Q: A tyrosine sits on a helix in this binding site, with several arginines elsewhere on the same surface. The target is a bacterial arginine repressor, possibly just one domain of it.

Target sequence: MSEGTNGAPASRAARQARIRDLVAAGHVSSQSELGQRLAEEGMAVSQGTLSRDLVEIGAVRGRDLEGNPCYTIPSGEHPSDVTTGSPAWTRLARLTRELCTGVQHNDSLVVLKTPPGAAQYFGSAIDKAGSAVILGTIAGDDTIALICARGIGADELADAFREMAETGAPAALLAHG

Starting binder: GITVEPEYDPEDDAVDVTAYDENGNELDVDADYEEADDYPGYRYYLIYYFENGEVRVFIFYVIIPAQ

The predicted pose of the binder on its target:
Amino acid sequence: MSEGTNGAPASRAARQARIRDLVAAGHVSSQSELGQRLAEEGMAVSQGTLSRDLVEIGAVRGRDLEGNPCYTIPSGEHPSDVTTGSPAWTRLARLTRELCTGVQHNDSLVVLKTPPGAAQYFGSAIDKAGSAVILGTIAGDDTIALICARGIGADELADAFREMAETGAPAALLAHG
Amino acid sequence: GITVEPEYDPEDDAVDVTAYDENGNELDVDADYEEADDYPGYRYYLIYYFENGEVRVFIFYVIIPAQ
Repeated sequence: MSEGTNGAPASRAARQARIRDLVAAGHVSSQSELGQRLAEEGMAVSQGTLSRDLVEIGAVRGRDLEGNPCYTIPSGEHPSDVTTGSPAWTRLARLTRELCTGVQHNDSLVVLKTPPGAAQYFGSAIDKAGSAVILGTIAGDDTIALICARGIGADELADAFREMAETGAPAALLAHG
Repeated sequence: GITVEPEYDPEDDAVDVTAYDENGNELDVDADYEEADDYPGYRYYLIYYFENGEVRVFIFYVIIPAQ
């Protein structure tokens, strides 16, 4: 009866609440570490489930004040704040701090540089944020070209990405035209 | 190079992905994913953080046959 499966698999809600607590404590540097901690508490799950859970609770990989990697949940903003705080927009800002290694522009295009292989991943975050100021995104291996929407200056969009790369916080331009 | 092995987990209705180096050692990677727009399946991103702070991302695609 109680062999090897003490505790049924945790409900999604219970598991996600525990992940939120672990991430909030500031001690999670990787999904593998998170999975080990959950397994120690009887909540063993696949990495695919962990990845889904982290996305659903709005957790993002960032850096602490000392520059060490850690998962965080952006604080102060409720995910359902429809005016400024969408989960996708907050995630984009965090990923920009982590993955954007350079920003250049000409009159109509912004060029973002990334680590090797990261351009499509970063570009997907840009697309999911759905900002009206970006008409389109083209990603290669380590380079992204952003096509500015009509009326948007490439210098303005570039500055927004530089700001996010420095702060990890959403830039106001990306919320509006 | 790097080898990836996707495995469907029917209990969680999720795809587990394990990555291995060229010697067969399992790599400690973070995974992220999105549903594909143009086929039934997923696009997976495996994010590898080197000890020196460098980052590399690997992309692979999982096609799930329709039931």

What kind of evidence is there?

A: The structures and binding effects are all computed, and experiments would have to confirm them.

Q: Is the variant taking binder aspartate 16 to glutamate predicted to bind worse than the running best, the starting design?

A: No, it is equivalent. On the second strand, both acids hydrogen-bond to the backbone of target Gln47 and Gly48. Glutamate also reaches target Ser46, without evident benefit. Aspartate stays.

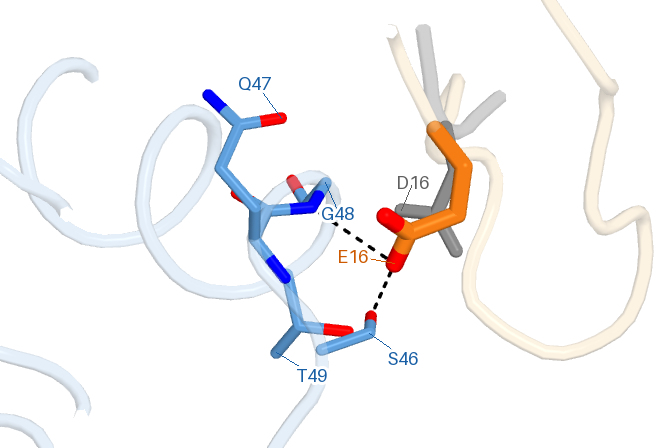
Aspartate 16 to glutamate near target Ser46, Gln47 and Gly48, with the old side chain gray, the new one orange and target residues blue. These views use one predicted model apiece and draw its polar contacts as dashes; the discussion ignores those that don't recur across predictions.

Q: Rate tyrosine 48 to glutamine as positive, negative or null for predicted affinity.

A: Positive, most likely, and by a lot. This fourth-strand tyrosine has no steady contact, whereas glutamine hydrogen-bonds to target Arg61. The pose shifts: binder Glu34 gains a salt bridge to target Arg91 and binder Leu46 meets target Leu99, while contacts around target Tyr121 rearrange. The smaller, polar side chain may let the sheet settle better. This becomes the running best.

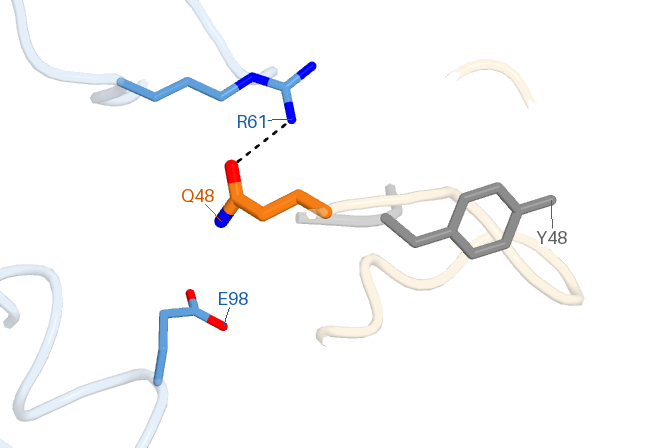
Tyrosine 48 to glutamine near target Arg61 and Glu98, with the old binder overlaid on the new pose.

Q: Is it correct that alanine 31 to serine, with tyrosine 44 to methionine, outperforms the running best?

A: Correct; its predicted binding is stronger. On the third strand, serine keeps alanine's backbone bond to target Gln31 and adds hydrogen bonds to target Gln47 and Ser51. Methionine, on the fourth, still packs against target Tyr121 but leaves Gln120. The hydroxyl plausibly helps, though neither mutation is tested alone. Both carry forward.

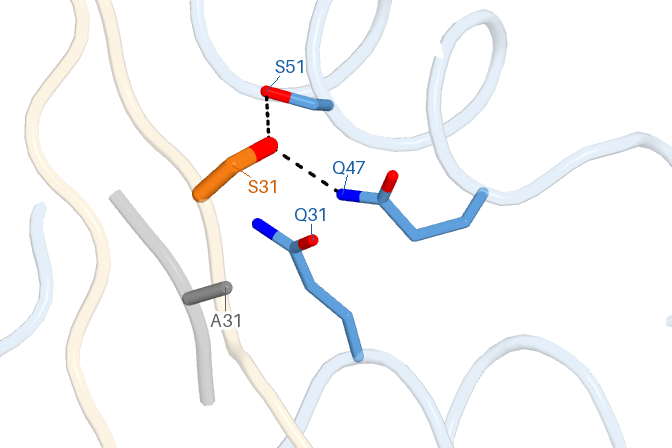
Alanine 31 to serine beside target Gln31, Gln47 and Ser51.

Q: Is predicted binding worse or better with aspartate 28 to glutamine and arginine 56 to aspartate?

A: Much worse. Loop residue 28 goes from grazing target Ser32 to packing against it and bonding to target Ser30. Fifth-strand residue 56 has no steady contact either way. Binder Phe50 loses target Pro69, but the contacts hardly explain so large a drop.

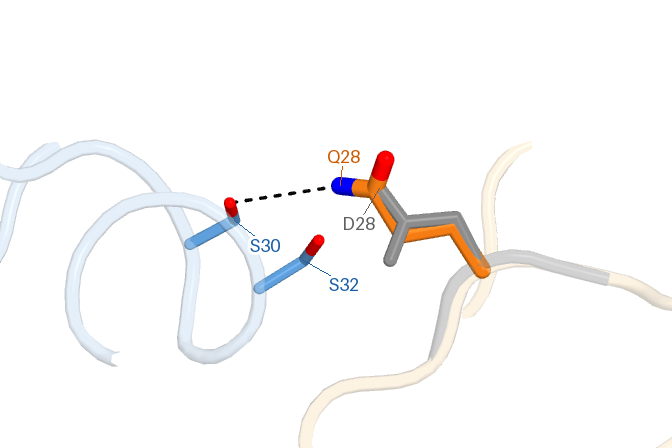
Aspartate 28 to glutamine near target Ser30 and Ser32, with the old binder overlaid.

Q: Quick check on serine 31 to histidine with tyrosine 61 to glutamine: gain, loss or wash?

A: A large predicted loss. Histidine keeps the bonds to target Gln31 and Ser51, but only packs against target Gln47, whose backbone-mediated link to the binder moves from Val17 to Val29. Glutamine 61, on the fifth strand, brushes target Gln120 where tyrosine had no steady contact. The histidine ring may be too bulky, though the pairing leaves that uncertain.

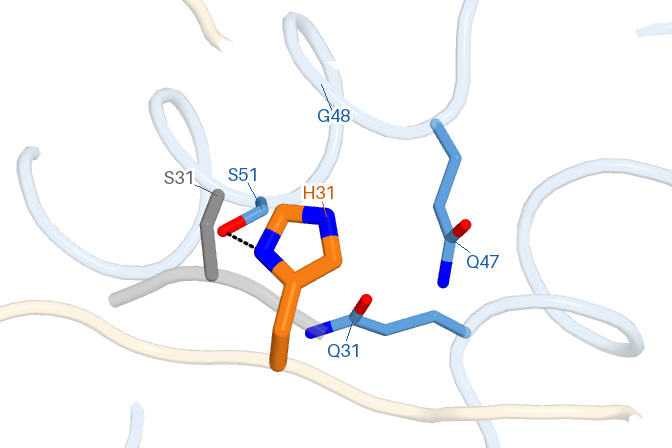
Serine 31 to histidine among target Gln31, Gln47, Gly48 and Ser51.

Q: Does glutamine 48 to leucine, with isoleucine 59 to leucine, bind worse than the running best?

A: Yes, it is predicted to be far worse, with no reliable bound arrangement. Leucine cannot reproduce glutamine's hydrogen bond to target Arg61, and the other mutation reshapes a fifth-strand contact with target Tyr121. Either could be responsible.

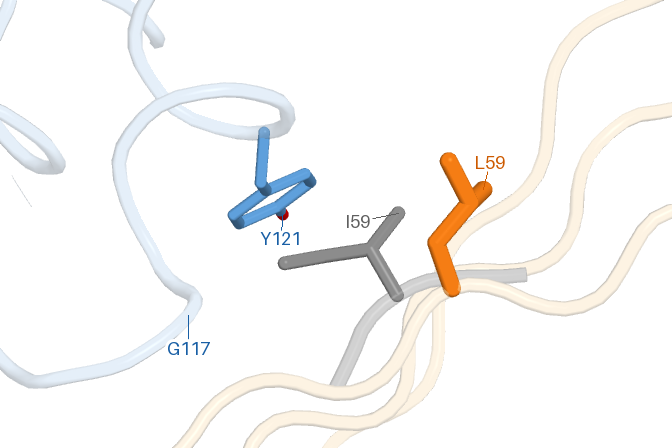
Isoleucine 59 to leucine near target Gly117 and Tyr121.

Q: How does aspartate 13 to serine rate for predicted affinity?

A: Null, most likely. This second-strand aspartate packs and forms a salt bridge with target Arg52, which serine only grazes. Binder Asp12 also loses packing against target Thr49, while binder Glu34 and Gln48 gain bonds to target Tyr121 and Glu98. The salt bridge seems dispensable. The running best is unchanged.

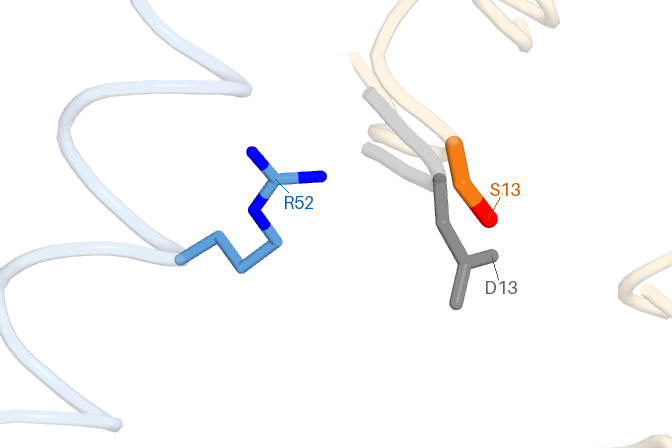
Aspartate 13 to serine beside target Arg52, with the old binder overlaid.

Q: Does aspartate 16 to isoleucine outperform the running best?

A: No; it underperforms in the prediction. Aspartate now hydrogen-bonds to target Ser46 and the Gly48 backbone, while isoleucine merely rests against Ser46. Binder Gln48 gains a bond to target Glu98, apparently not enough. Since glutamate is tolerated, position 16 probably needs a good hydrogen-bond acceptor.

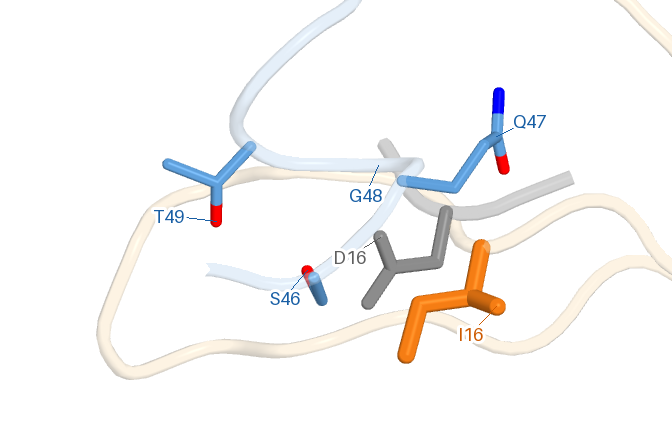
Aspartate 16 to isoleucine beside target Ser46, Gln47 and Gly48.

Q: Is binding worse or better with alanine 14 to leucine?

A: Predicted to be far worse, and the binder's placement becomes uncertain. The second-strand alanine nestles against target Gly48 and Arg52. A methyl group can approach a helix that closely, but leucine probably has no room.

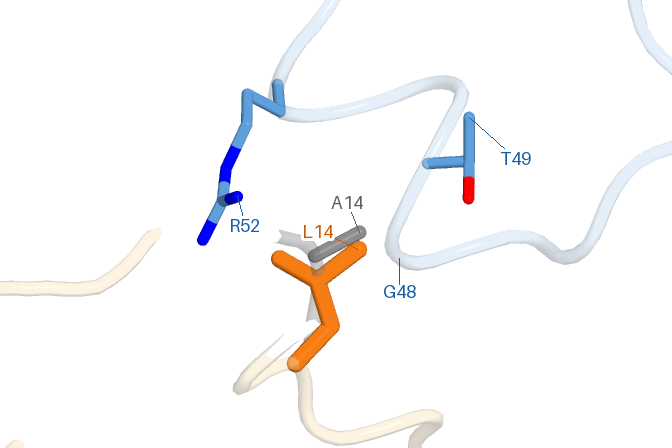
Alanine 14 to leucine near target Gly48, Thr49 and Arg52.

Q: Aspartate 12 to leucine with aspartate 30 to lysine: gain, loss or wash?

A: A heavy predicted loss, without a dependable pose. Binder Asp12, in a loop, forms a salt bridge with target Arg12 and bonds to Thr49. Binder Asp30, on the third strand, forms one with target Arg61 and bonds to Tyr71 and the Gln31 backbone. Both acids go, and lysine could repel Arg61, but their shares cannot be separated.

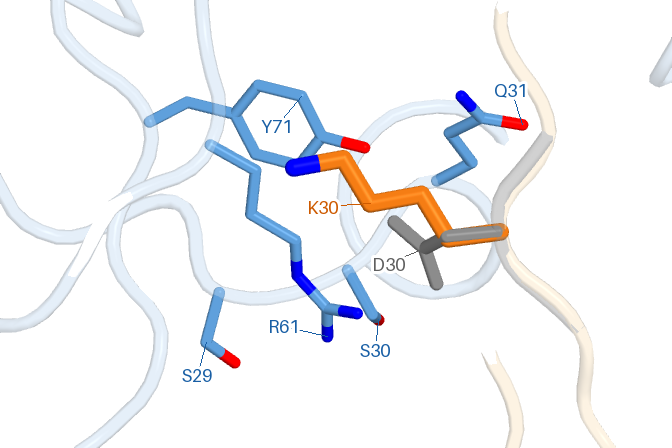
Aspartate 30 to lysine near target Gln31, Arg61 and Tyr71, overlaid on the earlier pose.

Q: Is alanine 19 to isoleucine, with valine 57 to isoleucine, worse than the running best?

A: Yes, far worse, by prediction. Second-strand residue 19 makes no steady contact before or after, and fifth-strand residue 57 goes from none to packing against target Pro115. The contacts do not explain this result.

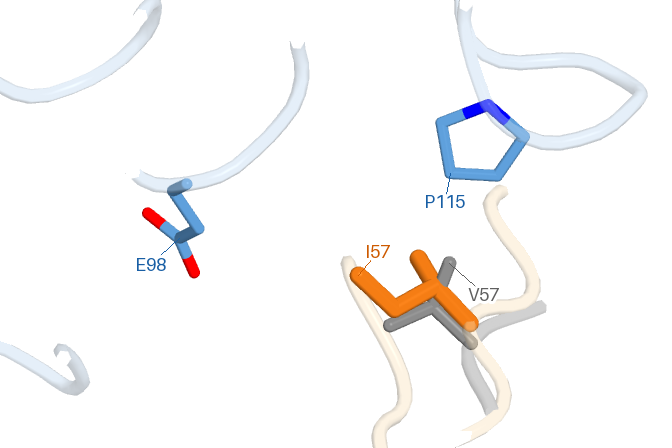
Valine 57 to isoleucine near target Glu98 and Pro115, with the old binder overlaid.

Q: Rate valine 55 to leucine with tyrosine 61 to asparagine for predicted affinity.

A: Positive, most likely. Both lie on the fifth strand. Valine skims target Pro69, and leucine also brushes target Arg61, Arg63 and Glu98. Residue 61 has no steady contact either way, while binder Ile59 gains packing against target Gly117. A snugger fit is possible, but these light contacts credit neither mutation clearly. Both join the running best.

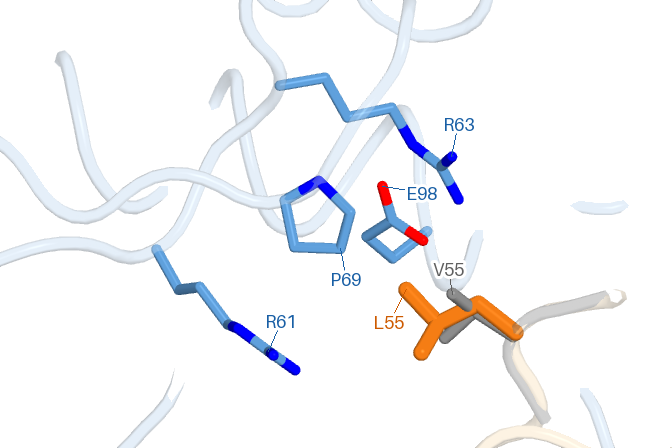
Valine 55 to leucine near target Arg61, Arg63, Pro69 and Glu98, with the old binder overlaid.

Q: Is it correct that aspartate 30 to phenylalanine, with glutamate 34 to histidine, outperforms the running best?

A: Incorrect; it is expected to underperform badly, and no convincing complex emerges. Binder Asp30's polar network goes, as do third-strand Glu34's salt bridges to target Arg91 and Lys128. Neither ring supplies the negative charge that probably suits these basic partners.

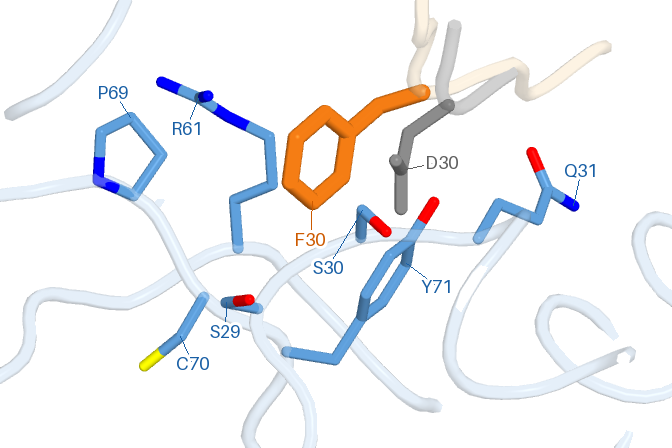
Aspartate 30 to phenylalanine near target Gln31, Arg61 and Tyr71.

Q: Is binding worse or better with aspartate 13 to arginine and glutamate 34 to aspartate?

A: Neither; predicted binding is about unchanged. Arginine only grazes target Arg52, again suggesting that salt bridge is optional. The shorter acid at 34 keeps target Ser124 and Lys128 but loses Arg91, Tyr121 and Ala125. Binder Leu46 leaves target Leu99, perhaps offset by binder Asp28 and Val57 reaching target Ser32 and Pro115. Neither mutation is kept.

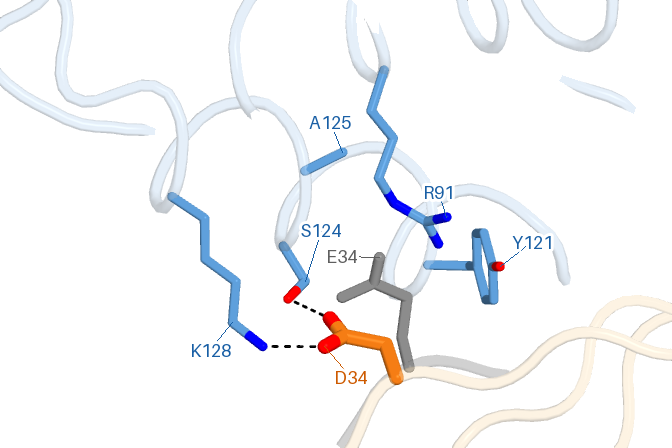
Glutamate 34 to aspartate near target Arg91, Tyr121, Ser124 and Lys128.

Q: Aspartate 16 to tyrosine with tyrosine 33 to leucine: gain, loss or wash?

A: A large predicted loss, with no trustworthy pose. Besides the acid at 16, this removes a third-strand tyrosine that packs against target Arg52 and Val55 and hydrogen-bonds to Arg52. Leucine lacks both ring and hydroxyl, though either mutation could do the damage.

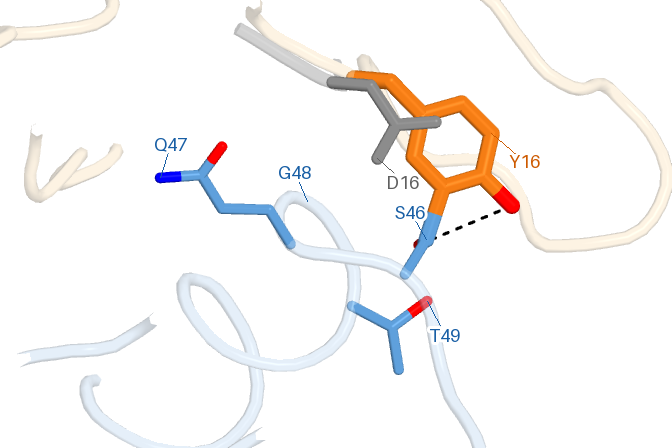
Aspartate 16 to tyrosine beside target Ser46, Gln47 and Gly48.

Q: Is aspartate 16 to tyrosine, with leucine 55 to glutamate, worse than the running best?

A: Yes, it is predicted to be much worse. Tyrosine replaces the hydrogen bonds to target Ser46 and Gly48 with packing. Glutamate turns leucine's light contacts into salt bridges with target Arg61 and Arg63, but sits near the like-charged target Glu98. New salt bridges do not guarantee a gain.

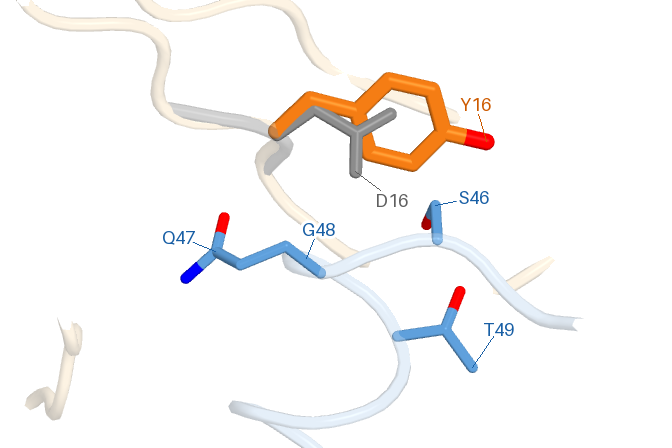
Aspartate 16 to tyrosine near target Ser46, Gly48 and Thr49.

Q: Rate aspartate 16 to tyrosine with valine 17 to lysine for predicted affinity.

A: Strongly negative, most likely. Both second-strand residues now only graze the target around Gln47 and Gly48. Aspartate's bonds vanish, as do those from binder Ser31 and the Val17 backbone to target Gln47. Tyrosine 16 is a recurring suspect, although it is never tested alone.

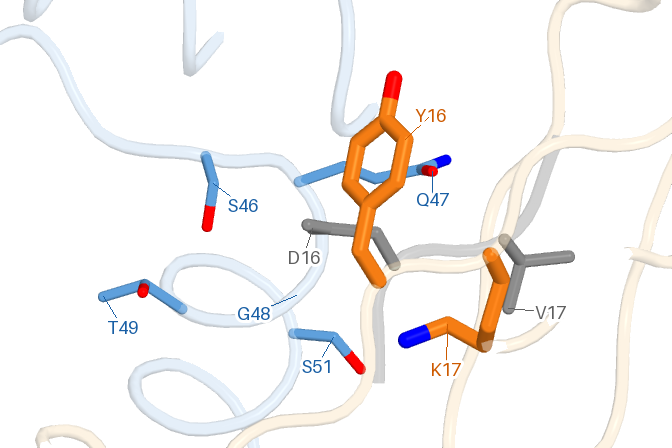
Aspartate 16 to tyrosine and valine 17 to lysine near target Ser46, Gln47, Gly48 and Ser51.

Q: Which design is best overall?

A: The one carrying Ser31, Met44, Gln48, Leu55 and Asn61. It is predicted to bind far better than the start, with a confidently modelled interface.

Final binder: GITVEPEYDPEDDAVDVTAYDENGNELDVDSDYEEADDYPGYRMYLIQYFENGELRVFIFNVIIPAQ

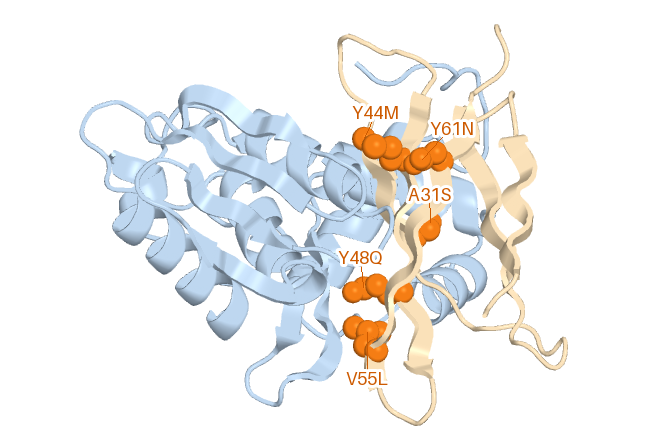
The final complex, with the target pale blue, the binder pale orange and side chains that differ from the start as orange spheres.

Q: What does this target want from a binder?

A: The predictions favor an acid at binder position 16 for target Ser46 and Gly48, a small residue at 14, and glutamine at 48 for target Arg61. With support only from paired mutations, they also favor acids at binder 12, 30 and 34 facing the target's basic residues, serine at 31 and tyrosine at 33. Binder Met44, Leu46 and Ile59 supply hydrophobic packing around target Tyr121, while binder position 13 is tolerant. The changes to avoid are extra bulk at 14, probably also at 31, and hydrophobic or aromatic replacements for the acid at 16.